# Varying an antibody Fv against a helix-turn-helix protein

The target is a helix-turn-helix domain-containing protein from Bacillales, and the binder is an antibody Fv of 228 residues. Every structure and effect described here is computed, not measured.

Target sequence: MVLGEQIKKHRKLLNMTQEDLCQKLKSTRHTVSKSQKNMIEPDISTLLKLSDIFGISLNELITGEKEFINNSKEMNV

Starting design: VH: QVQLVQSGAEVKKPGASVKVSCKAFGYTFTDHQLHWVRQAPGQGLEWVGWINLDTGITKYAQKFQGRVTMTRDTSISTAYMELSRLRSDDTAVYYCARVDIGDDTPSLAVWGQGTMVTVSS VL: DIQMTQSPSSVSASVGDRVTIACRASQDISNRLNWYQQRPGKAPQLLIYAADSLESGVPSRFSGSGSGTDFTLTINSLQPEDFATYYCQQLTAEGSTFGGGTKLEIK

In silico complex, binder last:
């Protein structure tokens, strides 16, 4: 399951400790640690917060695959 | 061999802009955060900011907000720092440095050779 | 901004001496404190990360201690190659700040 690795990777790329992340999520350090180890799955609300905190799409968060071809060029709102 | 190679020295007039490059070798460029640090002649180290090379998210020291822009081109493993509205007190060596994470704690483990930027009339 | 106060600003010592350098943070930074050595004309080099963890290849005569706001770098049995300037650095999710530096000179 790639999600735990993605959480750990993107947390570290922001210089965040697990405690820093749990404060942003209003969650516990135990929950953050288990999510990074793929021992629990965050709910959809938490996944959306993680996507926003990390600045990546939900798809990239969950799958690890970047979406930049044509989507970034066509996604003007 | 992990290495950061920076662009050459620059001489600029007050009010101009400078763009320093930092090319990474020997590792996956986007797996590490990159910091920019400067040092005026005879002075200490001063943190300028960092960039998340995967997402492009940045954070700048308050002193540089509005004057600095950090970018990257992942296709050539190169990061950039642009400083605008240059003043004589921006004269410094500018370093790029790679973040390594040990024990969940970041540090600047790999440094570029530095780029001298001189701002004079 | 977290202020980092480093002392002394300079110190003269002889080969074989023990030297202690202090660094104080303006607020609690846990163990998020790094130490760097800079030889004249060179880029800084990481010595200590996470307050007390020795970087690979750094001699064991270097040690770091402290947590919270008060931190210390110690050099036991000073060697000729240790004459340089030393910087502490806090590095957190909010950003980074360096101490003012300590120049270590030979007596």

Residues are numbered sequentially along each chain, without a standard antibody scheme.

The starting design sits over the end of one target helix (K9 to L14), the following loop (N15 to T17) and the beginning of the next helix. Target N15 is the hub. It forms a hydrogen bond with heavy Q33, lies against heavy P106 and light L91, and offers its backbone to light R32 and A93 for further hydrogen bonds. Along the first helix, heavy I101, N52 and W50 cover target K12, L13 and L14, respectively.

Salt bridges surround this center. Heavy D54 pairs with target K9 and K66, although it also lies near the like-charged target E60. Heavy D104 pairs with target R11, and light R32 with target D20.

Each trial makes one change to the best design so far, called the reference, and is compared with it.

## Trial 1: heavy I57V

Changing heavy I57 to valine is predicted to be deleterious. The isoleucine, in CDR-H2, only grazes target F54 and G55. Valine keeps the branched shape with one carbon fewer, yet the variant cannot be placed reliably on the target. The extra nonpolar reach may matter, but such faint contacts do not fully explain the loss. The starting design remains the reference.

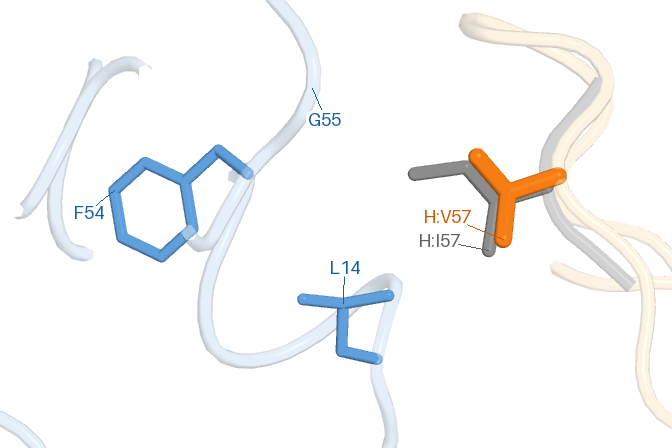
Heavy I57V, with the old side chain in gray, the new one in orange, and target L14, F54 and G55 in blue. Here and below, any dashes link polar atoms that lie close in one sampled model; a bond that most other predictions lack is treated as absent in the text.

## Trial 2: light A93P

Light A93P, in CDR-L3, is computed to be favorable. Alanine touches target M16 and makes a backbone-to-backbone hydrogen bond with target N15. Proline gives up that bond but rests against target N15, M16 and D20, while heavy D104 gains contact with target T17. The broader fit, perhaps helped by a stiffer loop, appears to outweigh the lost bond. The change is carried forward.

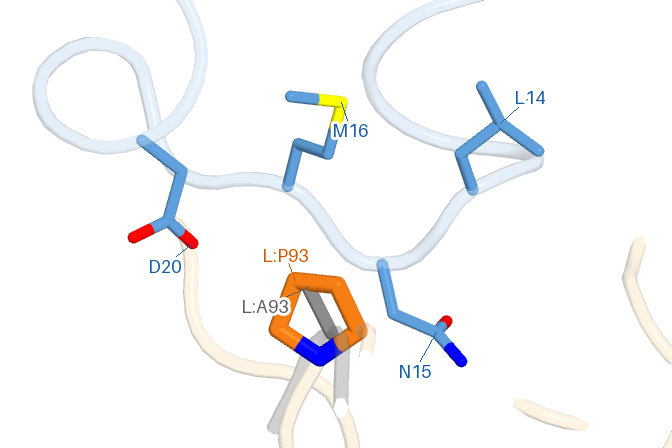
Light A93P beside target L14, N15, M16 and D20.

## Trial 3: heavy H35F

The predicted effect of heavy H35F is strongly negative. This CDR-H1 histidine just reaches target N15, and with phenylalanine the model finds no dependable arrangement of the complex. A somewhat larger ring that cannot form hydrogen bonds may be a poor neighbor for the asparagine, or may disturb the antibody's own packing. H35 stays.

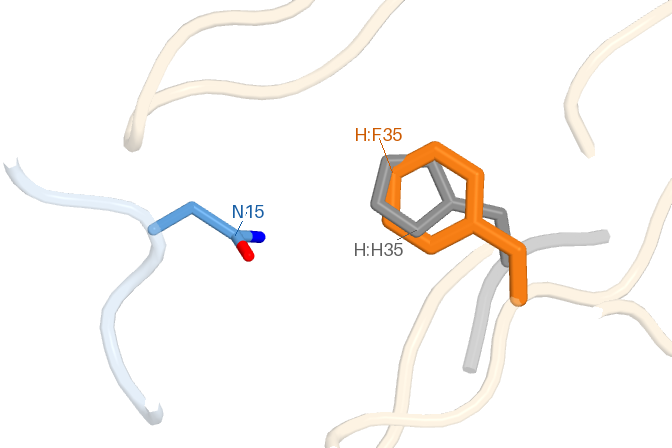
Heavy H35F next to target N15.

## Trial 4: light R32H

Histidine in place of light R32 is computed to be unfavorable. In the reference, this CDR-L1 arginine forms a salt bridge with target D20. Histidine is shorter and mostly uncharged at neutral pH, so it probably cannot maintain the pairing, though the variant's placement is too uncertain to show this. The reference is unchanged.

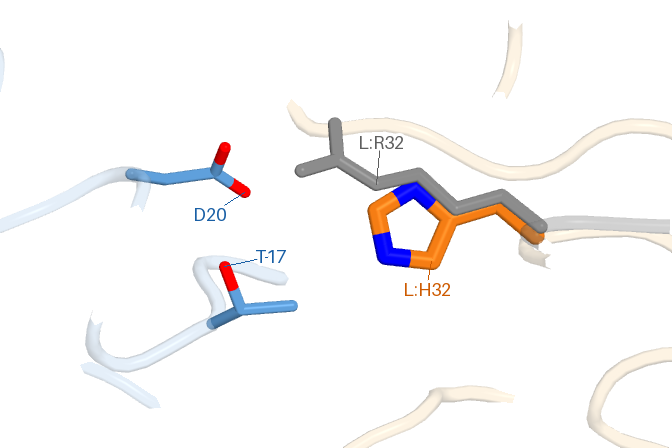
Light R32H with target T17 and D20.

## Trial 5: light P93R

Light P93R is predicted to be highly deleterious. Proline fits compactly against target N15, M16 and D20, whereas the arginine variant has no well-defined position on the target. A positive charge near D20 might look attractive, but a long, flexible side chain probably sacrifices both the close fit and the backbone restraint. Proline is retained.

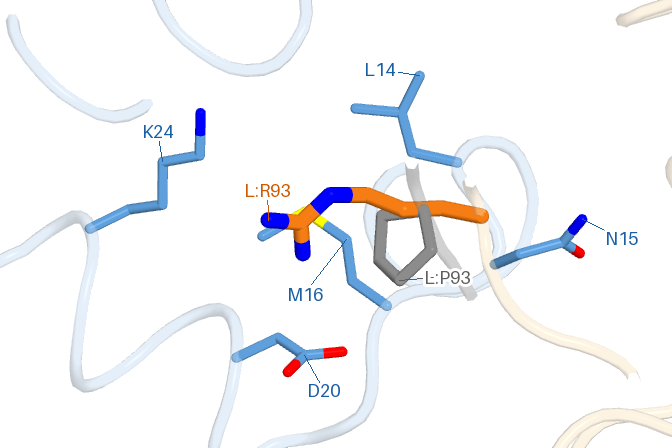
Light P93R among target L14, N15, M16, D20 and K24.

## Trial 6: light L91N

Light L91N is predicted to be neutral. The CDR-L3 leucine leans against target N15, while asparagine forms a hydrogen bond with it, and heavy Q33 adds packing against the same residue. Trading nonpolar contact for a polar bond seems to come out even, perhaps because polar groups must shed water before pairing. The reference keeps L91.

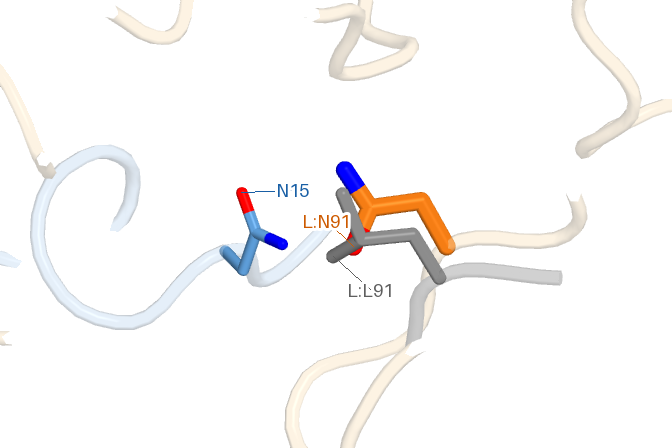
Light L91N alongside target N15.

## Trial 7: light R32D

For light R32D, the predicted effect is large and negative. The change replaces the positive partner of target D20 with a short acidic side chain, and no trustworthy complex emerges. The likely cause is that an attraction has become a repulsion. The change is dropped.

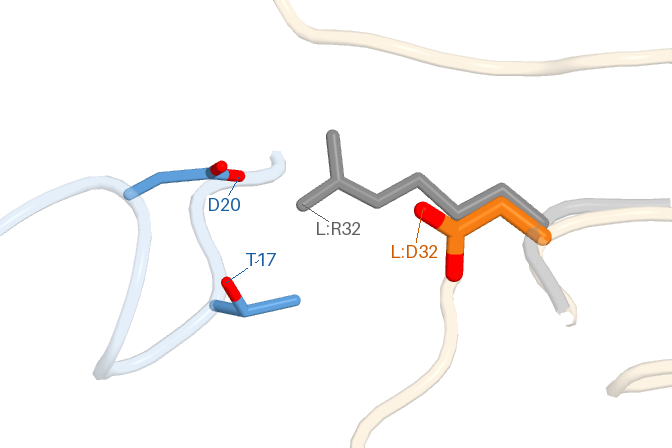
Light R32D, laid onto the earlier design's pose, with target T17 and D20.

## Trial 8: light R32A

Light R32A is computed to be very unfavorable. Alanine cannot form the salt bridge to target D20, and the variant's binding mode is unresolved. Since alanine brings neither bulk nor a repelling charge, losing the arginine appears costly in itself. R32 remains.

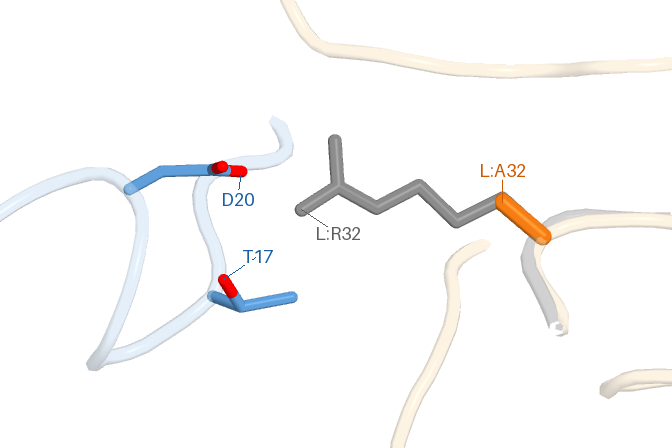
Light R32A, superimposed on the earlier design's pose, near target T17 and D20.

## Trial 9: heavy I101F

Heavy I101F, in CDR-H3, is predicted to be strongly beneficial. Isoleucine contacts only target K12, whereas phenylalanine extends across K12, N15 and M16. Elsewhere, heavy H35 gains a hydrogen bond to target N15, and heavy D104 comes against target Q18. The broad, flat ring seems to fill space where the target helix turns into the loop, helping nearby binder residues settle. This variant, which also carries light P93, becomes the reference.

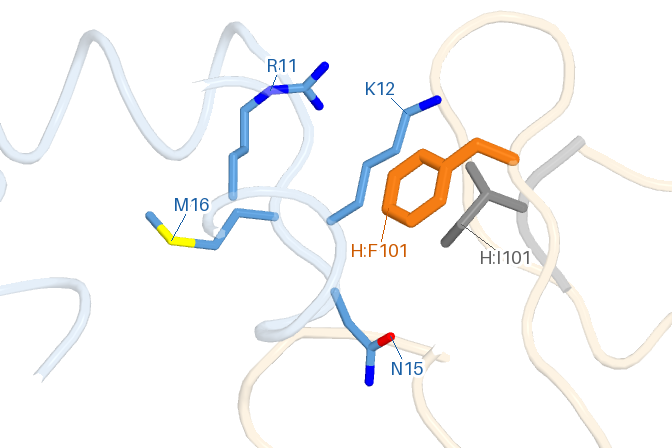
Heavy I101F with target R11, K12, N15 and M16.

## Trial 10: light R32E

Glutamate in place of light R32 has a strongly negative predicted effect. It touches target T17, but puts a negative charge close to target D20 where the salt bridge used to be. The hydrogen bond from heavy H35 to target N15 also disappears. Histidine, aspartate, alanine and glutamate all fall short of arginine, which suggests that the position needs a positive charge with enough reach. The reference stands.

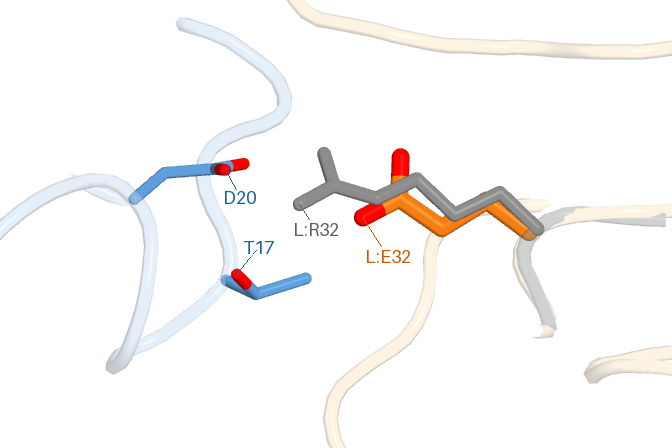
Light R32E beside target T17 and D20.

## Trial 11: heavy N52D

Heavy N52D is computed to be markedly unfavorable. The CDR-H2 asparagine lies against target L13, and the aspartate variant cannot be positioned with confidence. The two side chains have nearly the same shape, so chemistry is the probable cause: a charge is costly beside a leucine, and heavy D54 already puts an acid nearby. N52 is kept.

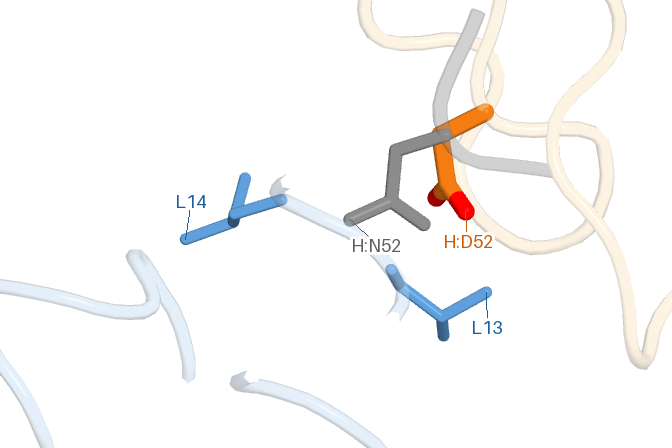
Heavy N52D near target L13 and L14.

## Trial 12: heavy T58W

Heavy T58W makes essentially no predicted difference. The CDR-H2 threonine has no consistent contact with the target, while tryptophan reaches M75 and N76 near the target's C terminus. Chain ends are often mobile, which may be why the added contact brings no clear gain. The change is not carried forward.

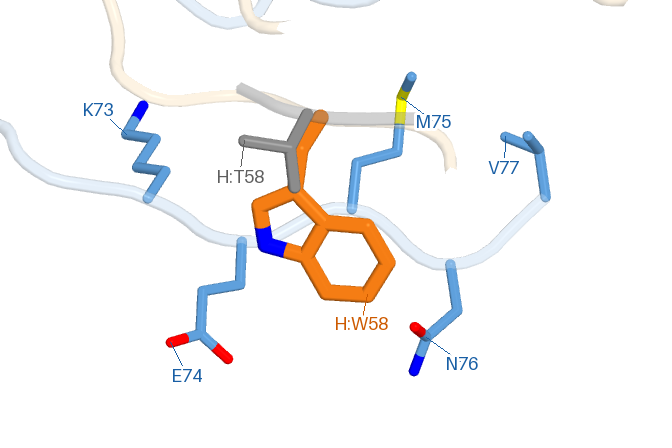
Heavy T58W with target residues K73 through V77.

## Trial 13: heavy D104P

Replacing heavy D104 with proline is predicted to be severely deleterious. This CDR-H3 aspartate forms a salt bridge with target R11, touches target T17 and Q18, and makes a hydrogen bond to the Q18 backbone. The proline variant yields no reliable complex. Its side chain can supply neither polar interaction and may also reshape the loop, so the causes cannot be separated. D104 stays.

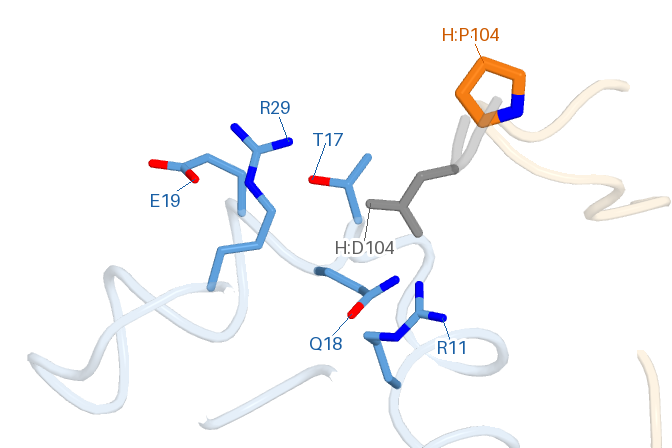
Heavy D104P among target R11, T17, Q18, E19 and R29.

## Trial 14: heavy T30V

The predicted effect of heavy T30V is neutral. At this CDR-H1 position, threonine and the similarly shaped valine both merely brush target K9 and L13. The hydroxyl group apparently contributes little at the rim of the interface. The reference keeps T30.

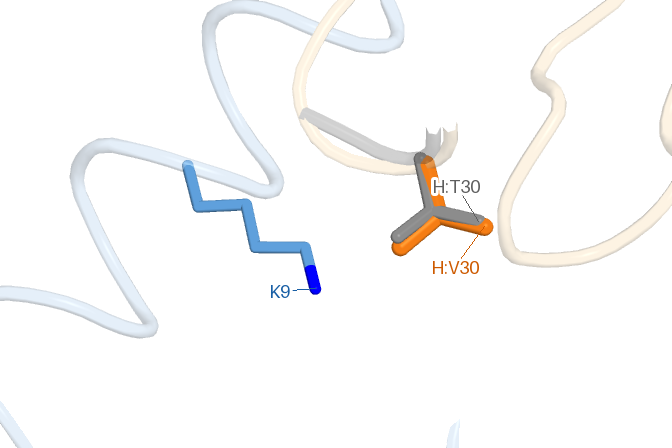
Heavy T30V near target K9.

## Trial 15: heavy Q33A

Heavy Q33A, in CDR-H1, is computed to be favorable. Glutamine forms hydrogen bonds with target N15 and the backbone of target L13, whereas alanine simply rests against L13. Heavy W50 gains contact with target N15 and heavy I57 with target L14, while heavy P106 loses its contact with N15. The smaller side chain may let CDR-H2 sit closer, and N15 still has a polar partner in heavy H35. The change is kept.

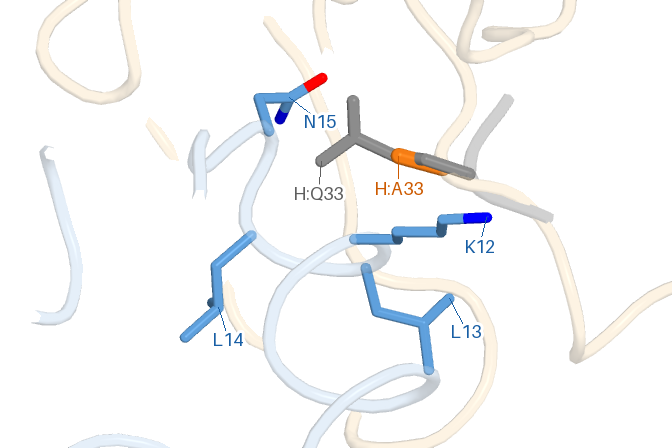
Heavy Q33A with target K12, L13, L14 and N15.

## The resulting design

The best design combines light A93P, heavy I101F and heavy Q33A. Relative to the start, their joint predicted effect is large and positive, and the interface is modelled with confidence.

Final design: VH: QVQLVQSGAEVKKPGASVKVSCKAFGYTFTDHALHWVRQAPGQGLEWVGWINLDTGITKYAQKFQGRVTMTRDTSISTAYMELSRLRSDDTAVYYCARVDFGDDTPSLAVWGQGTMVTVSS VL: DIQMTQSPSSVSASVGDRVTIACRASQDISNRLNWYQQRPGKAPQLLIYAADSLESGVPSRFSGSGSGTDFTLTINSLQPEDFATYYCQQLTPEGSTFGGGTKLEIK

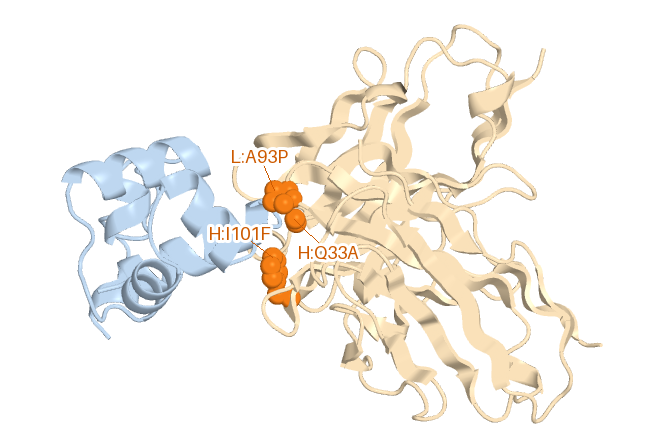
The whole final complex, with the target in pale blue, the binder in pale orange, and the side chains that differ from the start as orange spheres.

## What this target wants from a binder

The predictions favor a close fit around target K12 to M16. That means an aromatic ring at heavy 101, a small side chain at heavy 33 and proline at light 93, supported by heavy W50, N52 and I57 over the target's L13 and L14. Heavy H35 supplies a hydrogen bond to target N15. Not every such bond needs preserving, since the preferred residues at heavy 33 and light 93 both give up hydrogen bonds and gain packing.

Around that center, the predictions favor complementary charges: arginine at light 32 for target D20, and aspartate at heavy 104 for target R11. Heavy D54 also pairs with target K9 and K66, though no trial tests it. Light 91, heavy 30 and heavy 58 tolerate the substitutions tried, without benefit.

The changes to avoid, by these predictions, are removing or reversing the charge at light 32, placing an acid at heavy 52 or proline at heavy 104, putting phenylalanine at heavy 35 or arginine at light 93, and shortening heavy I57.